Client: The target is a DUF937 domain-containing protein from Acetobacter, possibly just one domain: MTASTTEQLNSVMTKAADTLTAATTDTSGLFSALVQYLEHNGNTGEHELRQNAQIHGLHDQVKQWEQERRPAATTEDVVTKLLPAHAIETLAKQSGLSEKATIKALTGVLPAACHKDHADGKSA
The starting minibinder is: HRERGFFSEEERRRRRRLRRFLILFRIFLLFARFLRSLGNEAGLRQLMERFREHVHPDRFERMVAAFRAQ

Backbone model:
């Protein structure tokens, strides 16, 4: 009986921890960090992303994101193909997230950051 | 006096991220202390692993150090 109660408590605490870490994740901060990464040193990050898109057959996907006002989320596989490991490390450090959590958040953030009207971080 | 209107939007977002991290940090310490008070080492390990999976290693090291210092 005690072990079952302990397991239930651990499950509740683990779910609470997951909920709290998700609630404290600031996707607008990751969005800003990603835009800064893409634009640094004369758009070096953007050029790298476009090169990776061509290598992995994702050019049409990125072009679609650039044209859509609210692009749909993508997959973690696509994120890791488009962004090199060093970019993910930089974004994780700047956002305070683990690399795993950064990749998961980037599934929504990366398509949104590719839209051309995001230059000042506002949609109006 | 401090002119709040001079902060950039980026600085306001950075301050919100810091406040959210401090809340997470305090909640981590409360949960960890509670589980240790129960002698629940398996629960403590699970809690630490869940936070380790989400927060940057630099932040996680500070969280663990703060827990050990209490």
């Amino acid at each position: 009986m005690t072990a079952s109660t302990t397991e239930q408590l651990n499950s509740v605490m683990t779910k609470a921890a997951d909920t709290l870490t998700a609630a404290t994740t600031d996707t607008s901060g990751l969005f800003s960090a990603l835009v800064q990464y893409l634009e640094h040193n004369g758009n070096t990050g953007e050029h790298e992303l476009r090169q990776n898109a061509q290598i992995h057959g994702l050019h049409d996907q990125v072009k679609q994101w650039e044209q859509e006002r609210r692009p749909a989320a993508t997959t973690e596989d696509v994120v890791t193909k488009l962004l090199p490991a060093h970019a993910i490390e930089t974004l994780a450090k700047q956002s305070g997230l683990s690399e795993k959590a950064t990749i998961k958040a980037l599934t929504g953030v990366l398509p949104a950051a590719c839209h051309k009207d995001h230059a000042d971080g506002k949609s109006a | 006096h401090r002119e709040r209107g001079f902060f950039s939007e980026e600085e306001r977002r950075r301050r919100r991220r810091l406040r959210r991290f401090l809340i997470l940090f305090r909640i981590f310490l409360l949960f960890a202390r509670f589980l240790r008070s129960l002698g629940n080492e398996a629960g403590l390990r699970q809690l630490m692993e869940r936070f380790r999976e989400h927060v940057h290693p630099d932040r996680f090291e500070r969280m663990v150090a703060a827990f050990r210092a209490q």
What is the site like?

Consultant: It is mostly helical. The target offers hydrophobic Leu9, Met13 and Leu20, polar Thr21, Ser32 and Gln36, acidic Asp18 and Asp26, and a loop from Gly96 to Ser98. All structures and binding effects here are predictions and may be mistaken.

Client: What does I23F do in the binder's first helix?

Consultant: The starting design has no reliable placement on the target, so Ile23 has no assignable contacts. The substitution is predicted to be neutral. The parent, meaning the best design so far, stays unchanged.

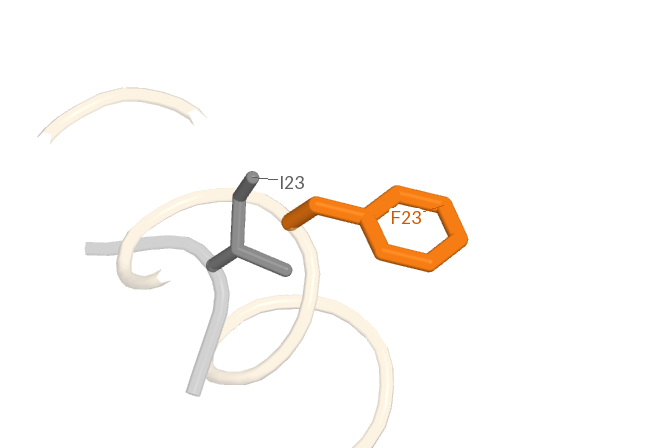
I23F has no target residue near enough to draw; close-ups show old side chains gray, new ones orange and target residues blue. Each close-up shows one of several predicted models, with close polar atoms joined by dashes; the text counts only contacts that most of the models share.

Client: And L38R, further along that helix?

Consultant: Leu38's partners are likewise unknown. The variant ranks about the same and remains unplaced.

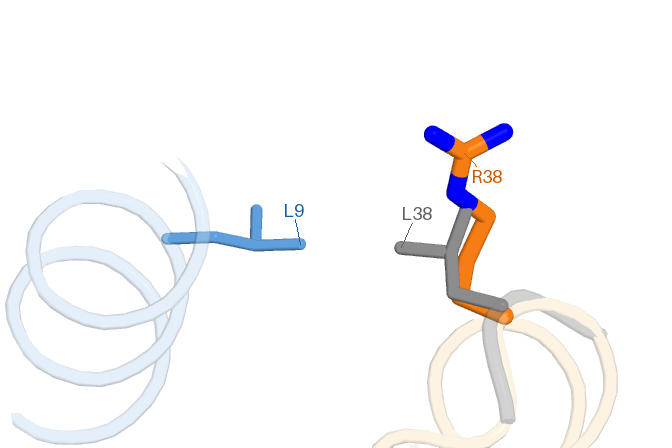
L38R is shown with target Leu9.

Client: What about E9P+E53D, in the first and second helices?

Consultant: Neither glutamate has defined contacts. The modelled interaction is essentially unchanged, its geometry still uncertain.

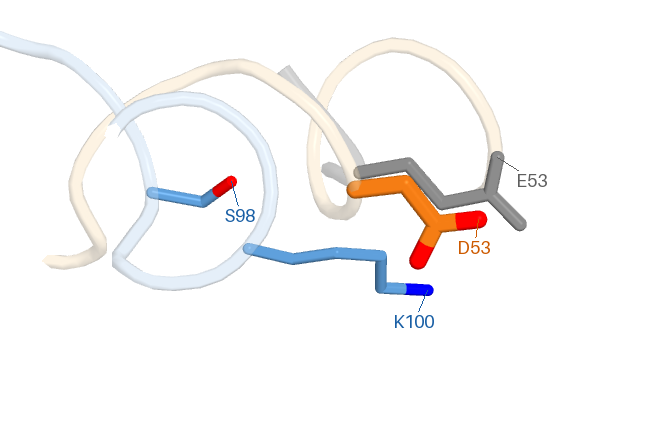
E53D is shown with target Ser98 and Lys100.

Client: How does R20Y+R50F fare?

Consultant: These arginines, in the same two helices, also lack assignable partners. The pair is predicted to be neutral, again without a dependable pose.

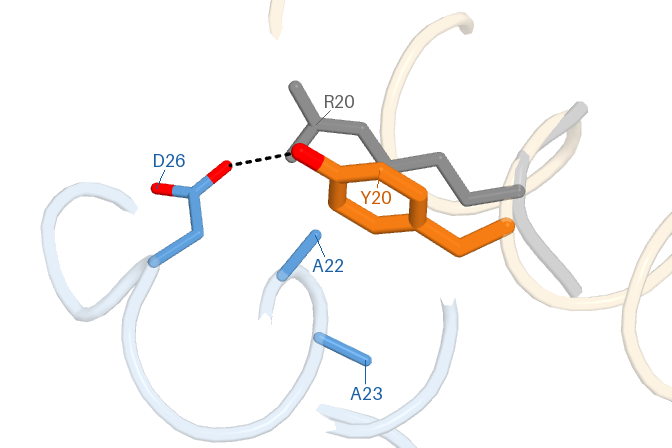
R20Y appears with target Ala22, Ala23 and Asp26, the old binder overlaid on the new pose.

Client: And R15Y+F31M, both in the first helix?

Consultant: Neither Arg15 nor Phe31 has established contacts. This variant ranks far better and becomes the parent. Met31 rests against target Met13 and Ala16, while Tyr15 makes no lasting contact. Flexible methionine may fit where a rigid ring cannot, but neither substitution is tested alone.

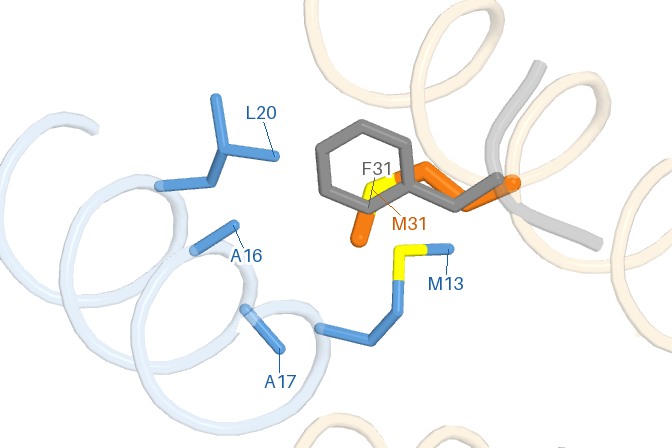
F31M is shown with target Met13, Ala16, Ala17 and Leu20.

Client: What happens with D58L, in the third helix?

Consultant: Asp58 forms a salt bridge with target Lys93. Replacing it is predicted to boost binding, so D58L is kept. Leu58 has no persistent target partner, and the contacts don't explain the gain.

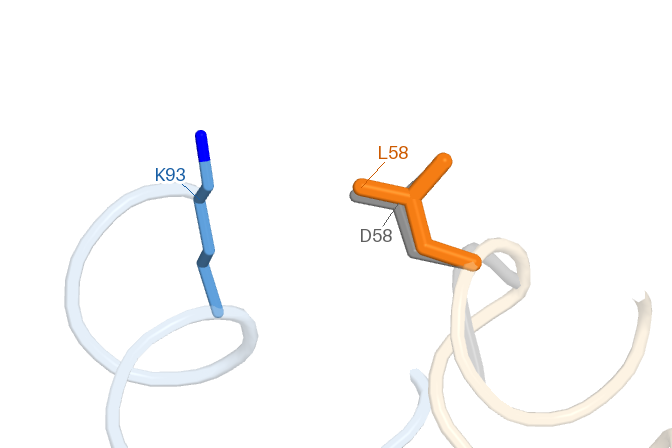
D58L is shown with target Lys93.

Client: What about R17V+V55K?

Consultant: First-helix Arg17 hydrogen-bonds to the backbone of target Gln94, and Val55, in a loop, grazes target Gly96, Leu97 and Ser98. The variant ranks far worse and loses its defined pose. Valine's side chain cannot make that bond, and lysine may crowd the target loop; either could be responsible.

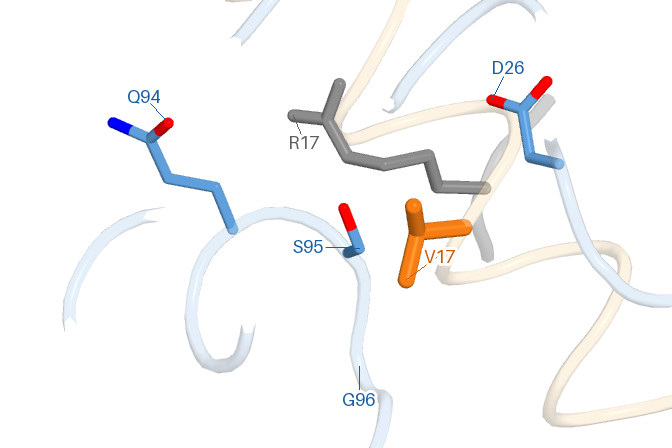
R17V is shown with target Asp26, Gln94, Ser95 and Gly96.

Client: And L35F+R50N?

Consultant: First-helix Leu35 lies against target Met13, while Arg50 touches target Thr14 and pairs with Asp18. The combination is predicted to be strongly deleterious, leaving no trustworthy pose. Extra bulk near Met13, the missing positive charge, or both may be the cause.

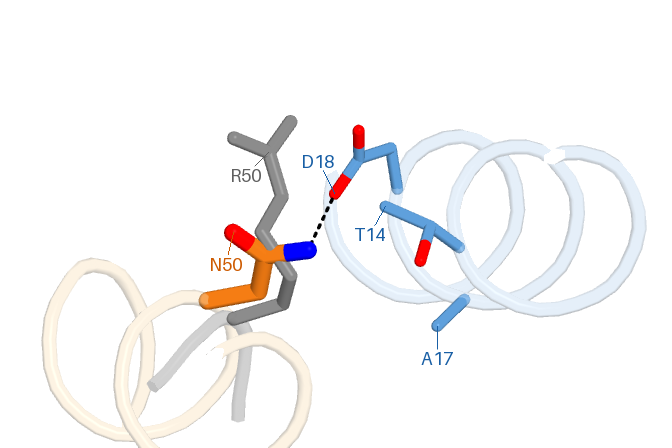
R50N is shown with target Thr14, Ala17 and Asp18.

Client: What does H54Y do, in the second helix?

Consultant: His54 nestles against target Thr21, Leu97 and Ala101, with hydrogen bonds to Thr21, Thr25 and Ser98. The modelled interaction gets much weaker. Tyr54 retains only the Thr21 packing and a backbone bond with Ser98, although binder Arg20 gains a salt bridge to target Asp26. The larger ring probably fits poorly.

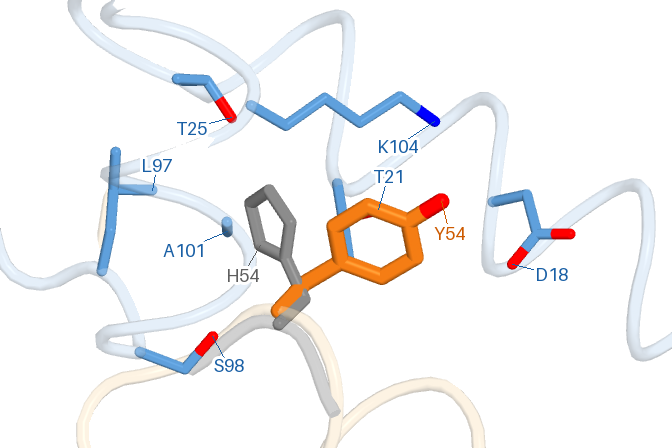
H54Y is shown with target residues including Thr21, Thr25, Leu97 and Ser98.

Client: How about R59D, in the third helix?

Consultant: Arg59 leans on target Gly96. The substitution is predicted to be beneficial and carries forward. Asp59 only brushes Gly96, but binder Glu9 and Arg13 gain contacts with target Ser32 and Gly29 respectively, while some packing against target Ala16, Thr24 and Asp26 disappears. The benefit may come from the binder settling differently.

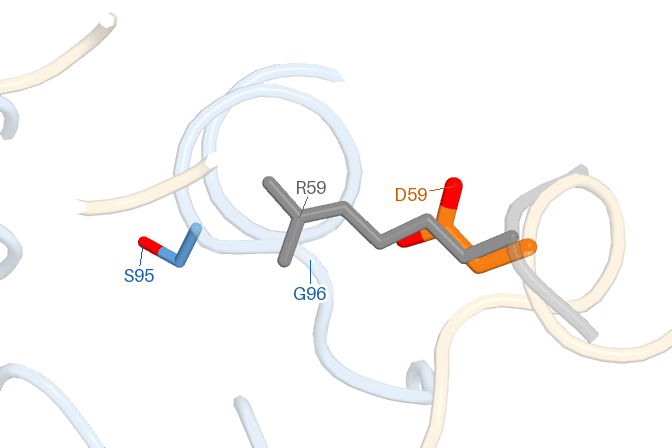
R59D is shown with target Ser95 and Gly96.

Client: And R13Q+F34A, in the first helix?

Consultant: Arg13 lies along target Gly29, Ser32 and Ala33, hydrogen-bonding to Ser32 and Gln36. Phe34 covers target Leu9. Together the substitutions are predicted to diminish binding sharply. Gln13 merely skims the surface, Ala34 loses contact, and binder Arg16 loses its salt bridge to target Asp26. Both replacements may be too short.

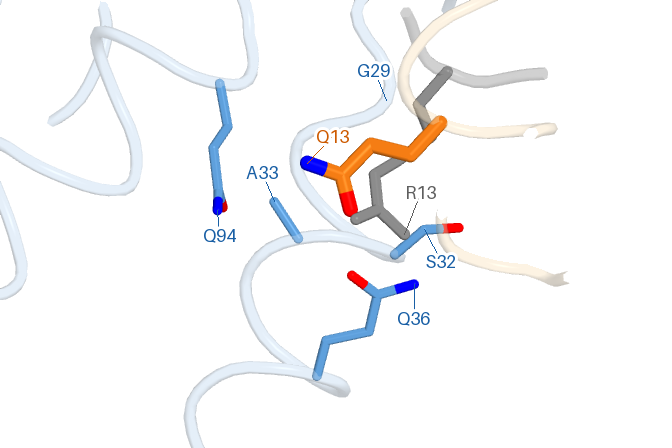
R13Q is shown with target Gly29, Ser32, Ala33, Gln36 and Gln94.

Client: What about E9L+E53Q?

Consultant: Glu9 touches and hydrogen-bonds to target Ser32; Glu53 bonds through its backbone to target Ser98. The ranking hardly moves, and the parent stays. Leu9 lets go of Ser32, suggesting that contact is dispensable, while Gln53 preserves the backbone bond.

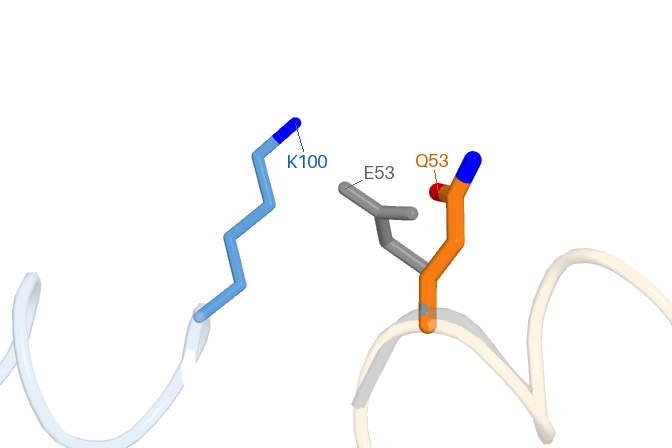
E53Q is shown with target Lys100.

Client: How does H54F compare?

Consultant: In this parent, His54 touches target Thr21 and shares a backbone hydrogen bond with Ser98. The variant ranks far worse. Phe54 keeps that bond but packs against target Leu20 instead. Binder Arg20 loses its bonds to target Thr24, gaining one to Ser95. As with tyrosine, a larger ring seems to disturb the fit.

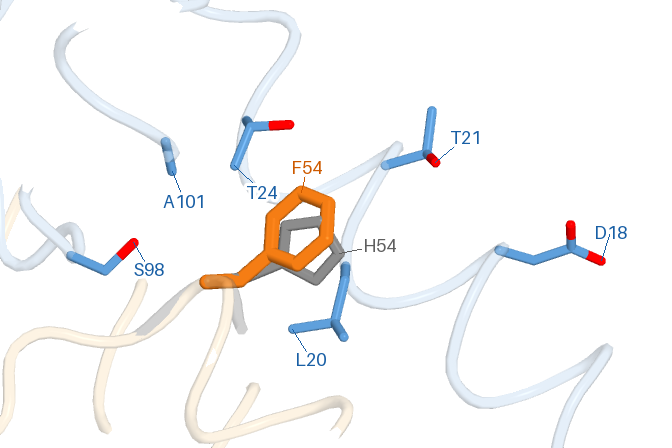
H54F is shown with target residues including Leu20, Thr21, Thr24 and Ser98.

Client: And R2P+H54N?

Consultant: Arg2, in the N-terminal loop, has no stable target contact; His54 meets target Thr21 and Ser98. The modelled interaction gets stronger, making this the parent. Asn54 keeps both contacts and adds a hydrogen bond to target Asp18, while binder Arg20 gains one to Thr21's backbone. A compact polar residue plausibly suits this spot, though Pro2, also without lasting contact, could contribute indirectly.

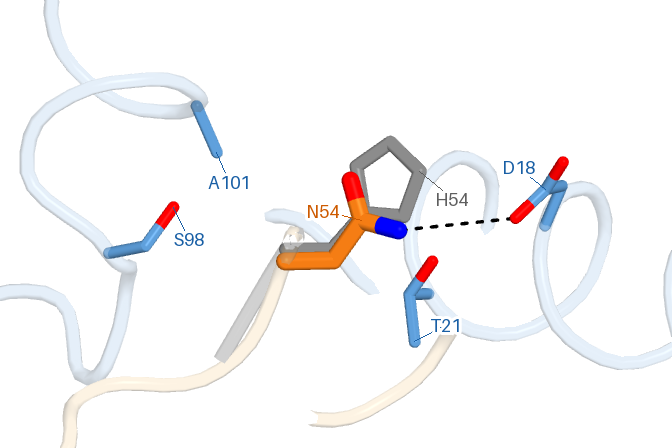
H54N is shown with target Asp18, Thr21, Ser98 and Ala101.

Client: What does R16M do?

Consultant: First-helix Arg16 packs against target Asp26 and forms a salt bridge with it. The substitution is predicted to be neutral and isn't kept. Met16 maintains the packing, and binder Arg12 takes over the salt bridge, which may compensate.

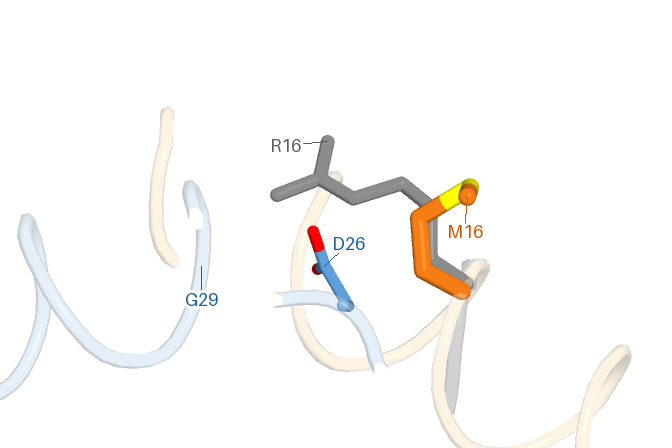
R16M is shown with target Asp26 and Gly29.

Client: And R13K+N40D?

Consultant: Arg13 contacts target Gly29 and Ala33 and hydrogen-bonds to Ser32 and Gln36; loop residue Asn40 bonds to target Asn10. This variant ranks far worse, with no credible placement. Lysine keeps the charge but lacks arginine's branched hydrogen-bonding group, and aspartate lacks asparagine's donor. Either loss could matter.

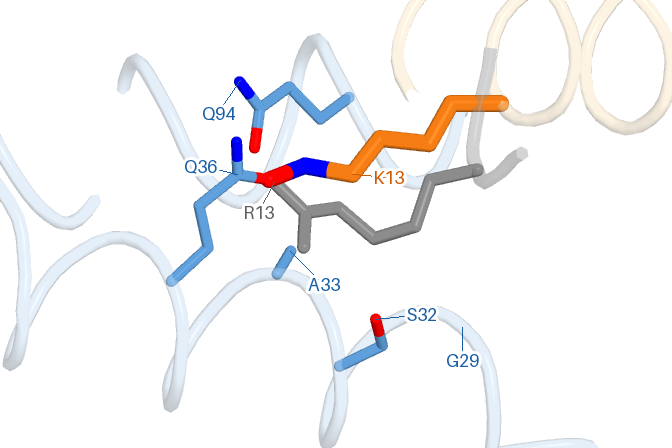
R13K is shown with target Gly29, Ser32, Ala33, Gln36 and Gln94.

Client: Which design is best overall?

Consultant: The one carrying R2P+R15Y+F31M+H54N+D58L+R59D ranks far better than the start and has a confidently predicted interface: HPERGFFSEEERRRYRRLRRFLILFRIFLLMARFLRSLGNEAGLRQLMERFRENVHPLDFERMVAAFRAQ

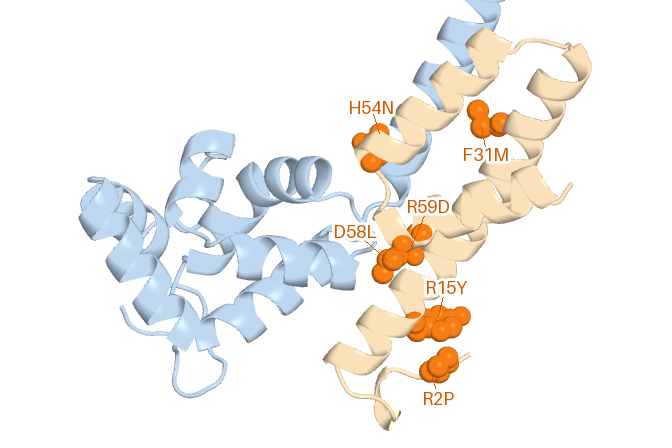
The final complex shows the target in pale blue and the binder in pale orange, with substituted side chains as orange spheres.

Client: So what does this target want from a binder?

Consultant: The predictions favor a hydrophobic face, with binder Leu24, Ile27, Met31, Phe34 and Leu35 covering target Leu20, Met13 and Leu9, and binder Phe51 against target Ala17 and Thr21.

Around it, they favor long hydrogen-bond donors: binder Arg13 for target Ser32 and Gln36, binder Arg17 and Arg20 for the target's backbone, and binder Arg50 opposite target Asp18. Position 54 appears to want a compact polar side chain, and its backbone and that of binder His56 pair with the target loop. Binder Glu9, Arg16 and Glu53 look more replaceable.

The predictions disfavor phenylalanine or tyrosine at position 54. They also argue for caution in altering binder Arg13, Arg17, Phe34, Leu35, Asn40, Arg50 or Val55, although that evidence comes from paired substitutions whose effects cannot be separated.